# Side-chain replacements in a nanobody against an EthD domain protein

The target was an EthD domain-containing protein from Periconia, possibly a single domain of it: MSTSTAKPAVIITCLYPRVPEFSFNTDYYLSTHIPLAKELWGPLGMGRVSVAEVTGSPDYAYKITIEFKDLESWETALEDESTRRLGDDGKNFTNSKPVFIAGNVIG

The starting binder was a 114-residue nanobody: QVQLVESGGGLVQAGGSLRLSCAASGSFNVYVTMGWYRQAPGKQRELVAAINLRGIIDYADSVKGRFTLSRDNAKNTVYLQMNSLKPEDTAVYYCNVKFGGNYWGQGTQVTVSS

Modelled complex:
């Protein structure tokens, strides 16, 4: 059964704060981490992912927009045991801990 | 993974109060649920109170009106304020968070004397 809508019901924003001695391996992130996220969360309702380098903010360096089918799918993804691999992979590309903000799509 | 630091247990007389604290730290610092379970001798571990991502709090019937769960999102910390304590509340209290499965604290003893 397909979803009841073509567009996502939830948008997740992942932000990487600028921390002291901030480092971020963009090649690894794009070539390894993002493909891992798609492999693990794709079956759990993850859709389009967009990665952006933040401009004009002293607080955040990278912003990732992640579409999810619905809020329940996002909660399921966070609960899934495989998500530990995504968390653990962070040490391979950055010294920053991501901030996740979930929002229901209303427009 | 996720590391849980619990504090606040102890011995208290019936009618008294205790406040439990559990600070979570991990790779993502986002959790599907955070809360407290308890286990008395000879009994199964049971939910006391838990808060989900949507801010909805689920309390065990036996503690409603006496216990209050709160969360400090900036510190990834949950607090359990336990008022009007009864001998029946005596148990080991475990912090629990859900992120890639369940993580459990080491447990803190709460003993309520008559």
């Amino acid at each position: 059964m397909s979803t009841s809508t073509a567009k996502p019901a939830v948008i997740i924003t992942c932000l990487y704060p600028r921390v002291p001695e901030f480092s971020f391996n963009t090649d690894y992130y794009l070539s390894t981490h993002i493909p891992l996220a798609k492999e693990l969360w794709g079956p759990l309702g993850m859709g389009r992912v967009s990665v952006a380098e933040v401009t004009g903010s002293p607080d955040y360096a990278y912003k990732i927009t992640i579409e999810f089918k619905d809020l329940e799918s996002w909660e399921t993804a966070l609960e899934d045991e495989s998500t530990r691999r995504l968390g653990d992979d962070g040490k391979n590309f950055t010294n920053s801990k991501p901030v996740f903000i979930a929002g229901n799509v209303i427009g | 993974q996720v590391q849980l630091v619990e504090s606040g247990g102890g011995l208290v007389q019936a009618g008294g109060s205790l406040r439990l604290s559990c600070a979570a730290s991990g790779s993502f610092n986002v959790y599907v649920t955070m809360g407290w379970y308890r286990q008395a001798p000879g009994k199964q571990r049971e939910l006391v109170a838990a808060i989900n991502l949507r801010g909805i709090i689920d309390y065990a019937d036996s503690v409603k009106g006496r216990f209050t769960l709160s969360r400090d999102n900036a510190k990834n910390t949950v607090y359990l304020q336990m008022n009007s304590l009864k001998p029946e509340d005596t148990a080991v209290y475990y912090c629990n968070v859900k992120f890639g499965g369940n993580y459990w604290g080491q447990g803190t003893q709460v003993t309520v004397s008559s």

The site lay along a helical stretch of the target from L71 to D88, together with W41 and the segment K97 to F100. Numbering runs sequentially along each chain, not by an antibody scheme. Every structure and binding outcome here came from computation, not measurement. Each design was made from the best binder so far, the template, and replaced positions always belong to the binder.

Design 1. We begin with S to A at position 27 and Y to Q at position 103. S27 had hydrogen-bonded to the backbone of target G87, and Y103 to target R84. One would expect this variant to bind about as tightly as the template, which was kept. A27 still lay against G87, while Q103 only grazed R84, suggesting that neither hydrogen bond was essential.

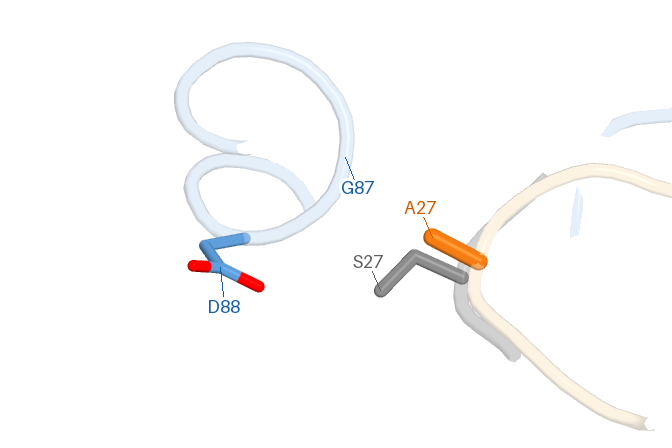
S to A at position 27 beside target G87 and D88, with the old side chain gray, the new one orange and target residues blue. These views use one predicted model apiece and draw its polar contacts as dashes; a bond that most other predictions lack is treated as absent in the text.

Design 2. Next came L to F at position 53 and Y to V at position 103, which had touched target E75 and R84, respectively. The predicted effect was stronger binding, and this became the template. F53 reached target L71 as well as E75, V103 made no lasting contact, and binder N29 gained backbone hydrogen bonds with target P98 and F100. Either gain could have helped.

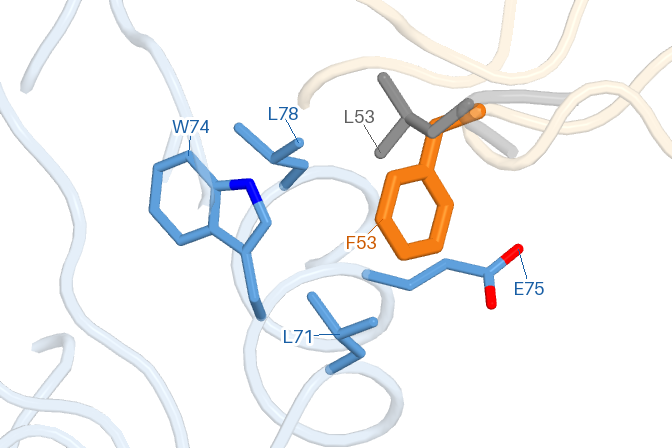
L to F at position 53, with target L71, W74, E75 and L78.

Design 3. S to N at position 27 was paired with K to D at position 98. S27 had bonded to target G87, and K98 had rested against target E79. With these swapped in, the binder ended up far weaker in prediction. No reliable pose emerged, though an aspartate near E79 might have been repelled.

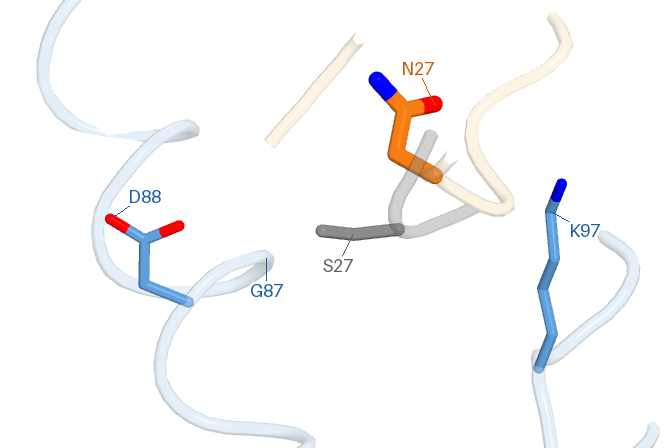
S to N at position 27, laid onto the template's pose, with target G87, D88 and K97.

Design 4. This combined N to G at position 29, V to L at position 30 and N to T at position 52. N29 had paired with the target backbone, V30 had contacted target L78 and F100, and N52 had skimmed target E75. Computed against the template, the outcome was strongly negative for binding. G29 lost the pairing, L30 barely reached its partners, and T52 remained marginal. Glycine's flexibility or leucine's bulk may have unsettled CDR1.

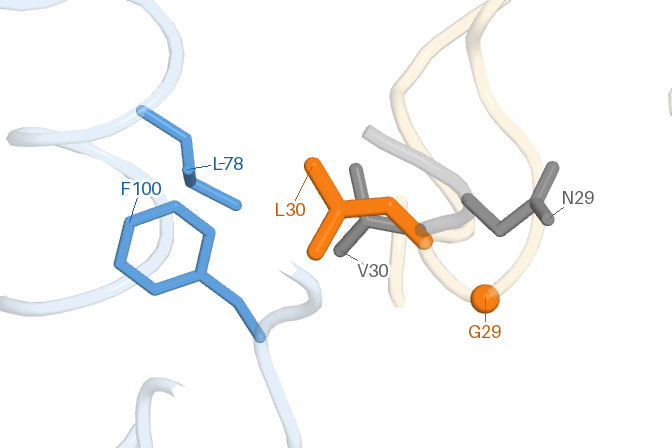
N to G at position 29 and V to L at position 30, with target L78 and F100 and the old binder laid onto the new pose.

Design 5. The replacements were Y to L at position 31, N to D at position 102 and V to Q at position 103. Y31 had grazed target L78, and the others had no stable partner. In prediction, the binder ranked above the template and succeeded it. L31 and Q103 only brushed the target and D102 stayed free, while binder V32 regained contact with L78. These contacts hardly explained the gain.

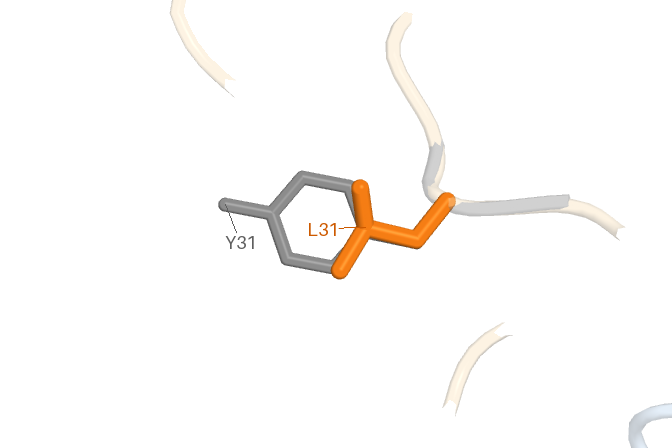
Y to L at position 31, with no target residue near enough to draw.

Design 6. S to D at position 27 accompanied G to N at position 100. S27 had bonded to target G87, and the G100 backbone to target L78 and R84. One would expect this variant to bind far more weakly than the template. It could not be placed confidently; an acid near target D88 was one possible cause.

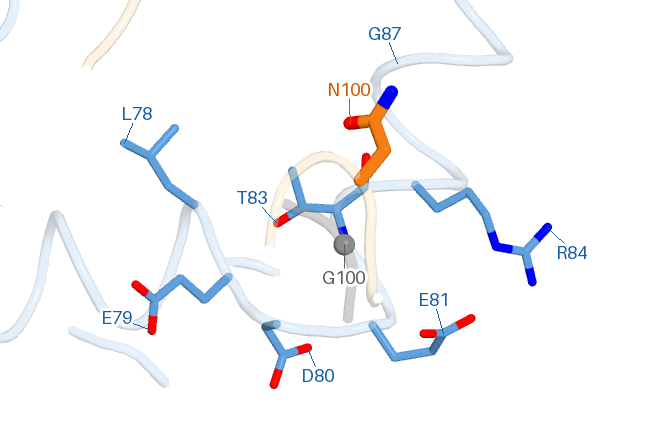
G to N at position 100, with target residues including L78, T83 and R84.

Design 7. Here V to I at position 30 joined R to L at position 54 and F to E at position 99. V30 had touched target L78 and F100, R54 had formed a salt bridge with target E72, and F99 had leaned on target T83. The predicted effect was much weaker binding. No dependable pose was found, but removing a positive charge and adding a negative one plausibly suited this acidic surface poorly.

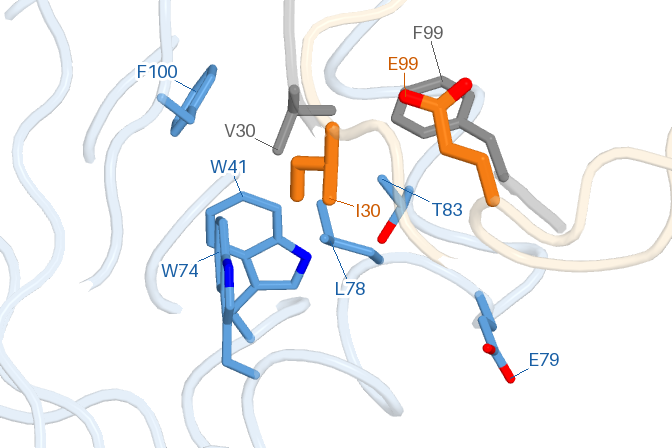
V to I at position 30 and F to E at position 99, laid onto the template's pose near target L78, T83 and F100.

Design 8. S to N at position 27 came with V to L at position 30. The serine had bonded to target G87, and the valine had met target L78 and F100. Swapping these in left a far weaker predicted binder. N27 touched target K97 and L30 kept its partners, but binder F28, lying between them, lost target W41, L86 and G87. Dislodging that ring probably mattered.

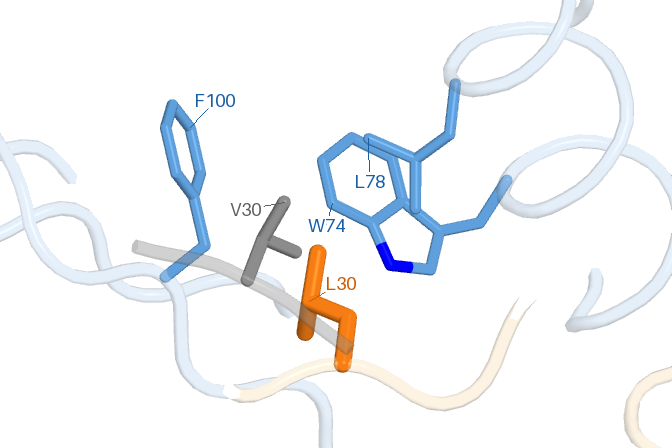
V to L at position 30, with target W74, L78 and F100.

Design 9. This paired F to V at position 28 with F to R at position 99. F28 had nestled among target W41, L86, G87, P98 and F100, and F99 against target T83. The computed outcome was strongly negative for binding relative to the template. V28 reached only P98 and F100, and R99 merely brushed target L78. Valine seemed too small for this largely nonpolar pocket, though the arginine may have contributed.

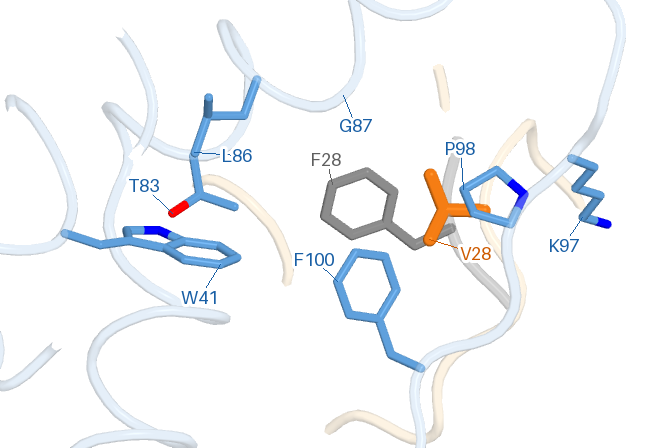
F to V at position 28, with target residues including W41, L86, P98 and F100.

Design 10. F to W at position 28 came with F to I at position 53. F28 had occupied that same pocket, and F53 had touched target L71 and E75. The binder ranked above the template in predicted binding, and both replacements were carried forward. W28 kept the pocket contacts and added target T83, while I53 retained its partners. The larger ring perhaps filled the pocket better, but its effect was not isolated.

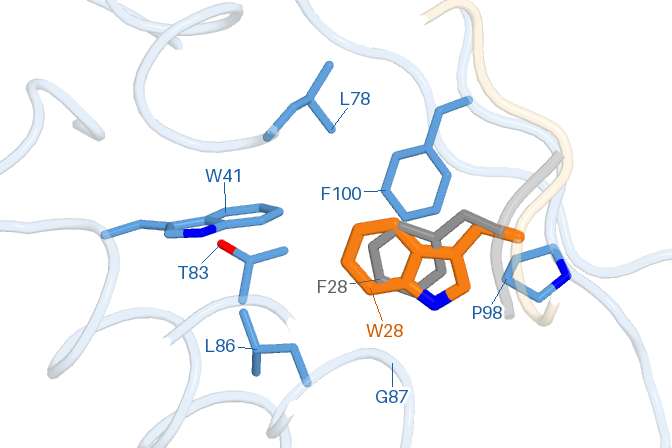
F to W at position 28, with target residues including W41, T83, L86 and F100.

Design 11. Next were W to R at position 28 and R to G at position 54. W28 had filled the pocket, while R54 had touched target L71 and formed a salt bridge with target E72. One would expect far weaker binding than the template's. R28 found no lasting partner, and G54 scarcely reached L71. Burying a charge was presumably unfavorable, and the salt bridge was gone too.

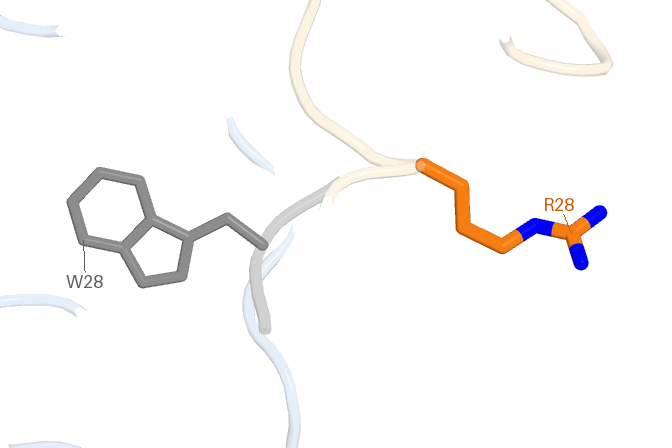
W to R at position 28, with the old binder laid onto the new pose and no target residue near enough to draw.

Design 12. V to I at position 30 was combined with G to N at position 100. V30 had contacted target L78 and F100, and G100 had bonded to the L78 backbone. The predicted effect was weaker binding. I30 added target W74 and N100 added target T83 and R84, but binder T33 lost its hydrogen bonds to target E75 and E79. The extra bulk may have shifted the loops.

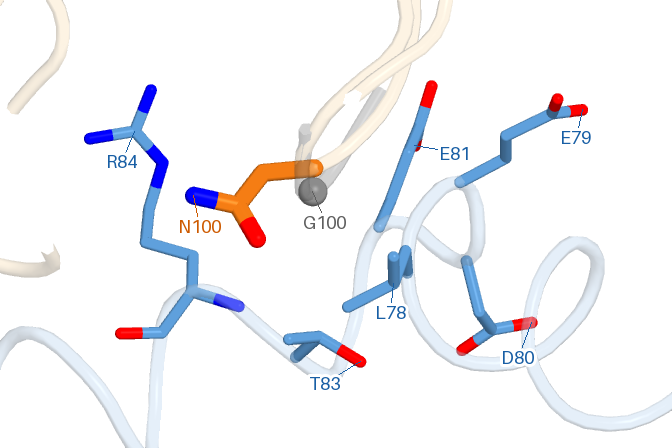
G to N at position 100, with target residues including L78, E79, T83 and R84.

Design 13. This brought N to I at position 29 and I to R at position 53. N29 had paired with the target backbone, and I53 had touched target L71 and E75. With these swapped in, the modelled binder ended up weaker. I29 preserved the pairing, and R53 formed a salt bridge with E75 but left L71. The new charge pair perhaps failed to repay the lost nonpolar contact.

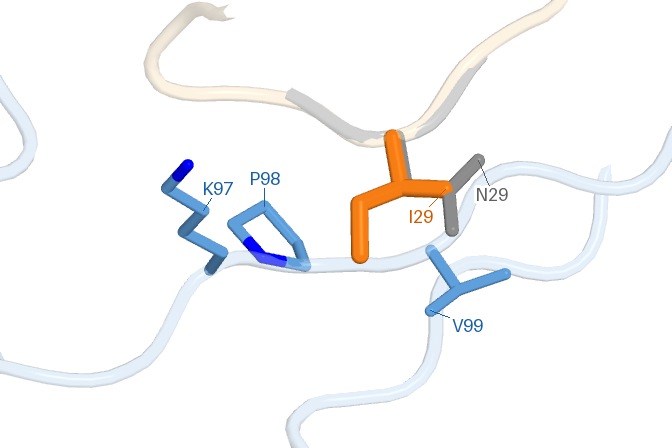
N to I at position 29, with target K97, P98 and V99.

Design 14. S to R at position 27 accompanied N to S at position 29. By now S27 only skimmed the target, while N29 bonded to target P98 and F100. Computed against the template, the outcome was about flat for binding, so the template stayed. R27 lay against target D88, and S29 kept the bonds, presumably because they needed only its backbone.

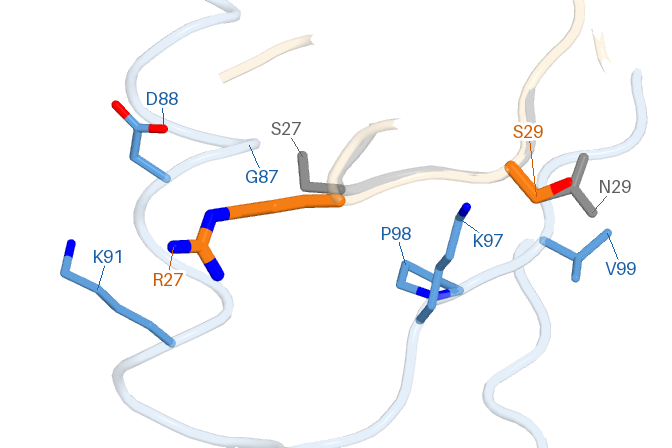
S to R at position 27 and N to S at position 29, with target residues including D88, P98 and V99.

Design 15. G to V at position 26 joined S to A at position 27. The G26 backbone had bonded to target K97, and S27 had made only glancing contacts. In prediction, the binder ranked alongside the template, which was retained. V26 kept the bond and A27 touched target G87, suggesting some tolerance at this edge.

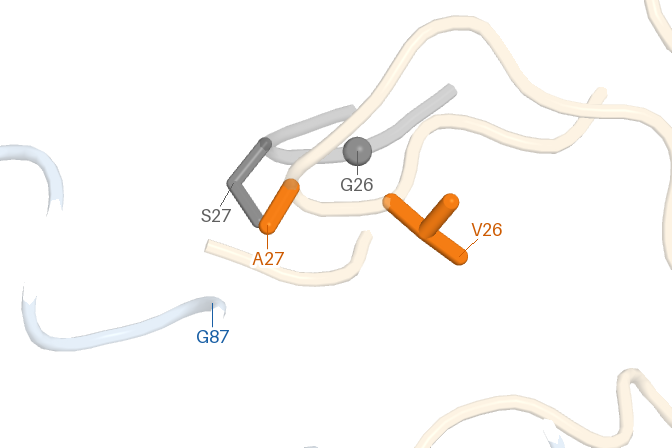
G to V at position 26 and S to A at position 27, with target G87.

Design 16. I to H at position 53 came with K to T at position 98. I53 had touched target L71 and E75, and K98 target E79. One would expect this variant to bind far more weakly than the template. H53 lost L71, T98 still met E79, and binder T33 lost its hydrogen bonds. Removing a positive charge beside the target's glutamates may have added to the cost.

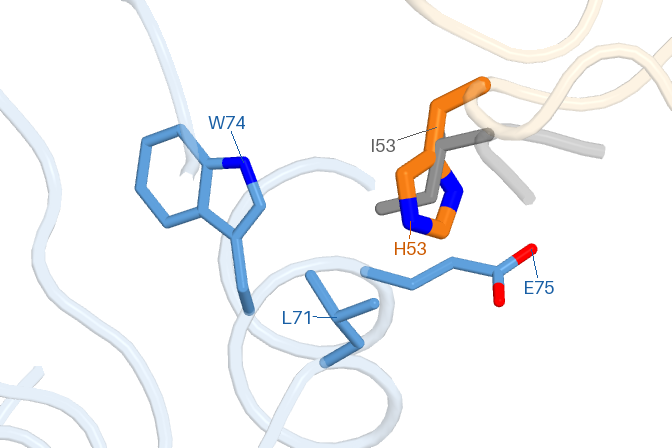
I to H at position 53, with target L71, W74 and E75.

Design 17. The replacements were V to L at position 30, which had contacted target L78 and F100, and I to V at position 53, which had contacted target L71 and E75. The predicted effect was weaker binding. L30 kept its partners, but V53 no longer reached L71. Either valine's shorter reach or leucine's different shape could have been responsible.

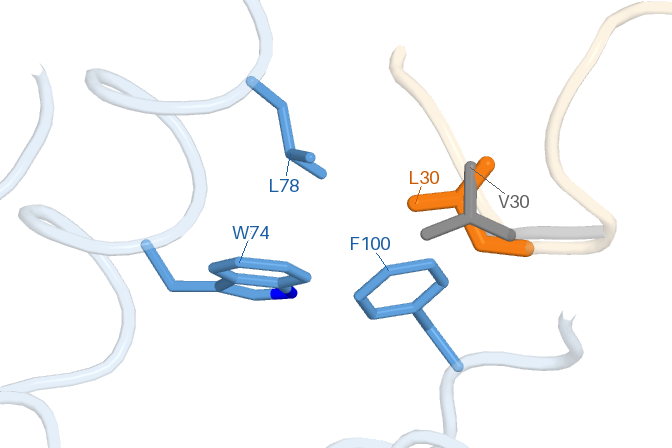
V to L at position 30, with target W74, L78 and F100.

Design 18. This combined V to P at position 30, N to M at position 52 and I to L at position 53. V30 had met target L78 and F100, N52 had grazed target E75, and I53 had spanned target L71 and E75. Swapping these in gave a far weaker predicted binder. P30 and M52 barely met the target, L53 held only E75, and binder N29 lost its bond to target P98. Proline may have distorted the neighboring backbone.

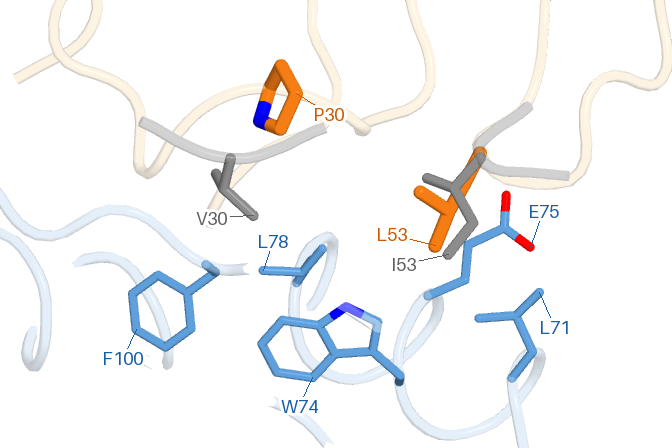
I to L at position 53 and V to P at position 30, with target L71, W74, E75, L78 and F100.

The best overall was design 10, predicted to bind far better than the start. It carried W28, L31, I53, D102 and Q103: QVQLVESGGGLVQAGGSLRLSCAASGSWNVLVTMGWYRQAPGKQRELVAAINIRGIIDYADSVKGRFTLSRDNAKNTVYLQMNSLKPEDTAVYYCNVKFGGDQWGQGTQVTVSS

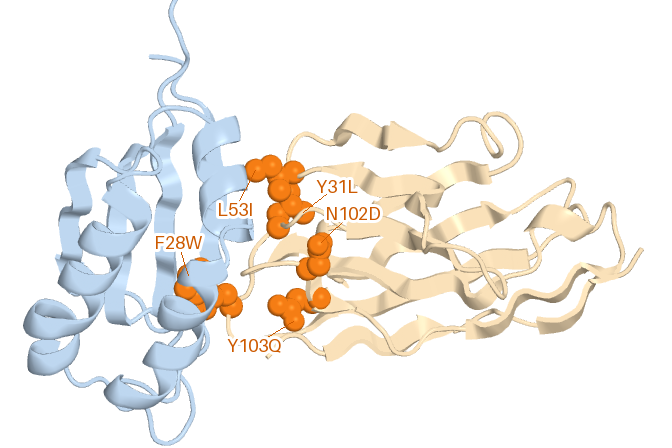
The whole final complex, with the target pale blue, the binder pale orange and side chains differing from the start as orange spheres.

So what did this target want? Replacements always came in groups, so the lessons for single positions are inferences. The predictions favored a large aromatic at binder position 28, in the pocket lined by target W41, L86, P98 and F100. They favored backbone pairing at position 29, valine at 30, and a nonpolar side chain at 53 that reached target L71, as isoleucine and phenylalanine did. Along the acidic helical stretch, they favored keeping the binder's hydrogen-bonding T33, positive R54 and K98, aromatic F99, and backbone-bonding G100 and G101.

Binder positions 26 and 103 tolerated change, and 27 accepted alanine or arginine. The predictions went against designs with valine or arginine at 28, asparagine or aspartate at 27, glycine at 29, asparagine at 100, any tested replacement at 30 or 99, a short or polar residue at 53, or a lost positive charge at 54 or 98.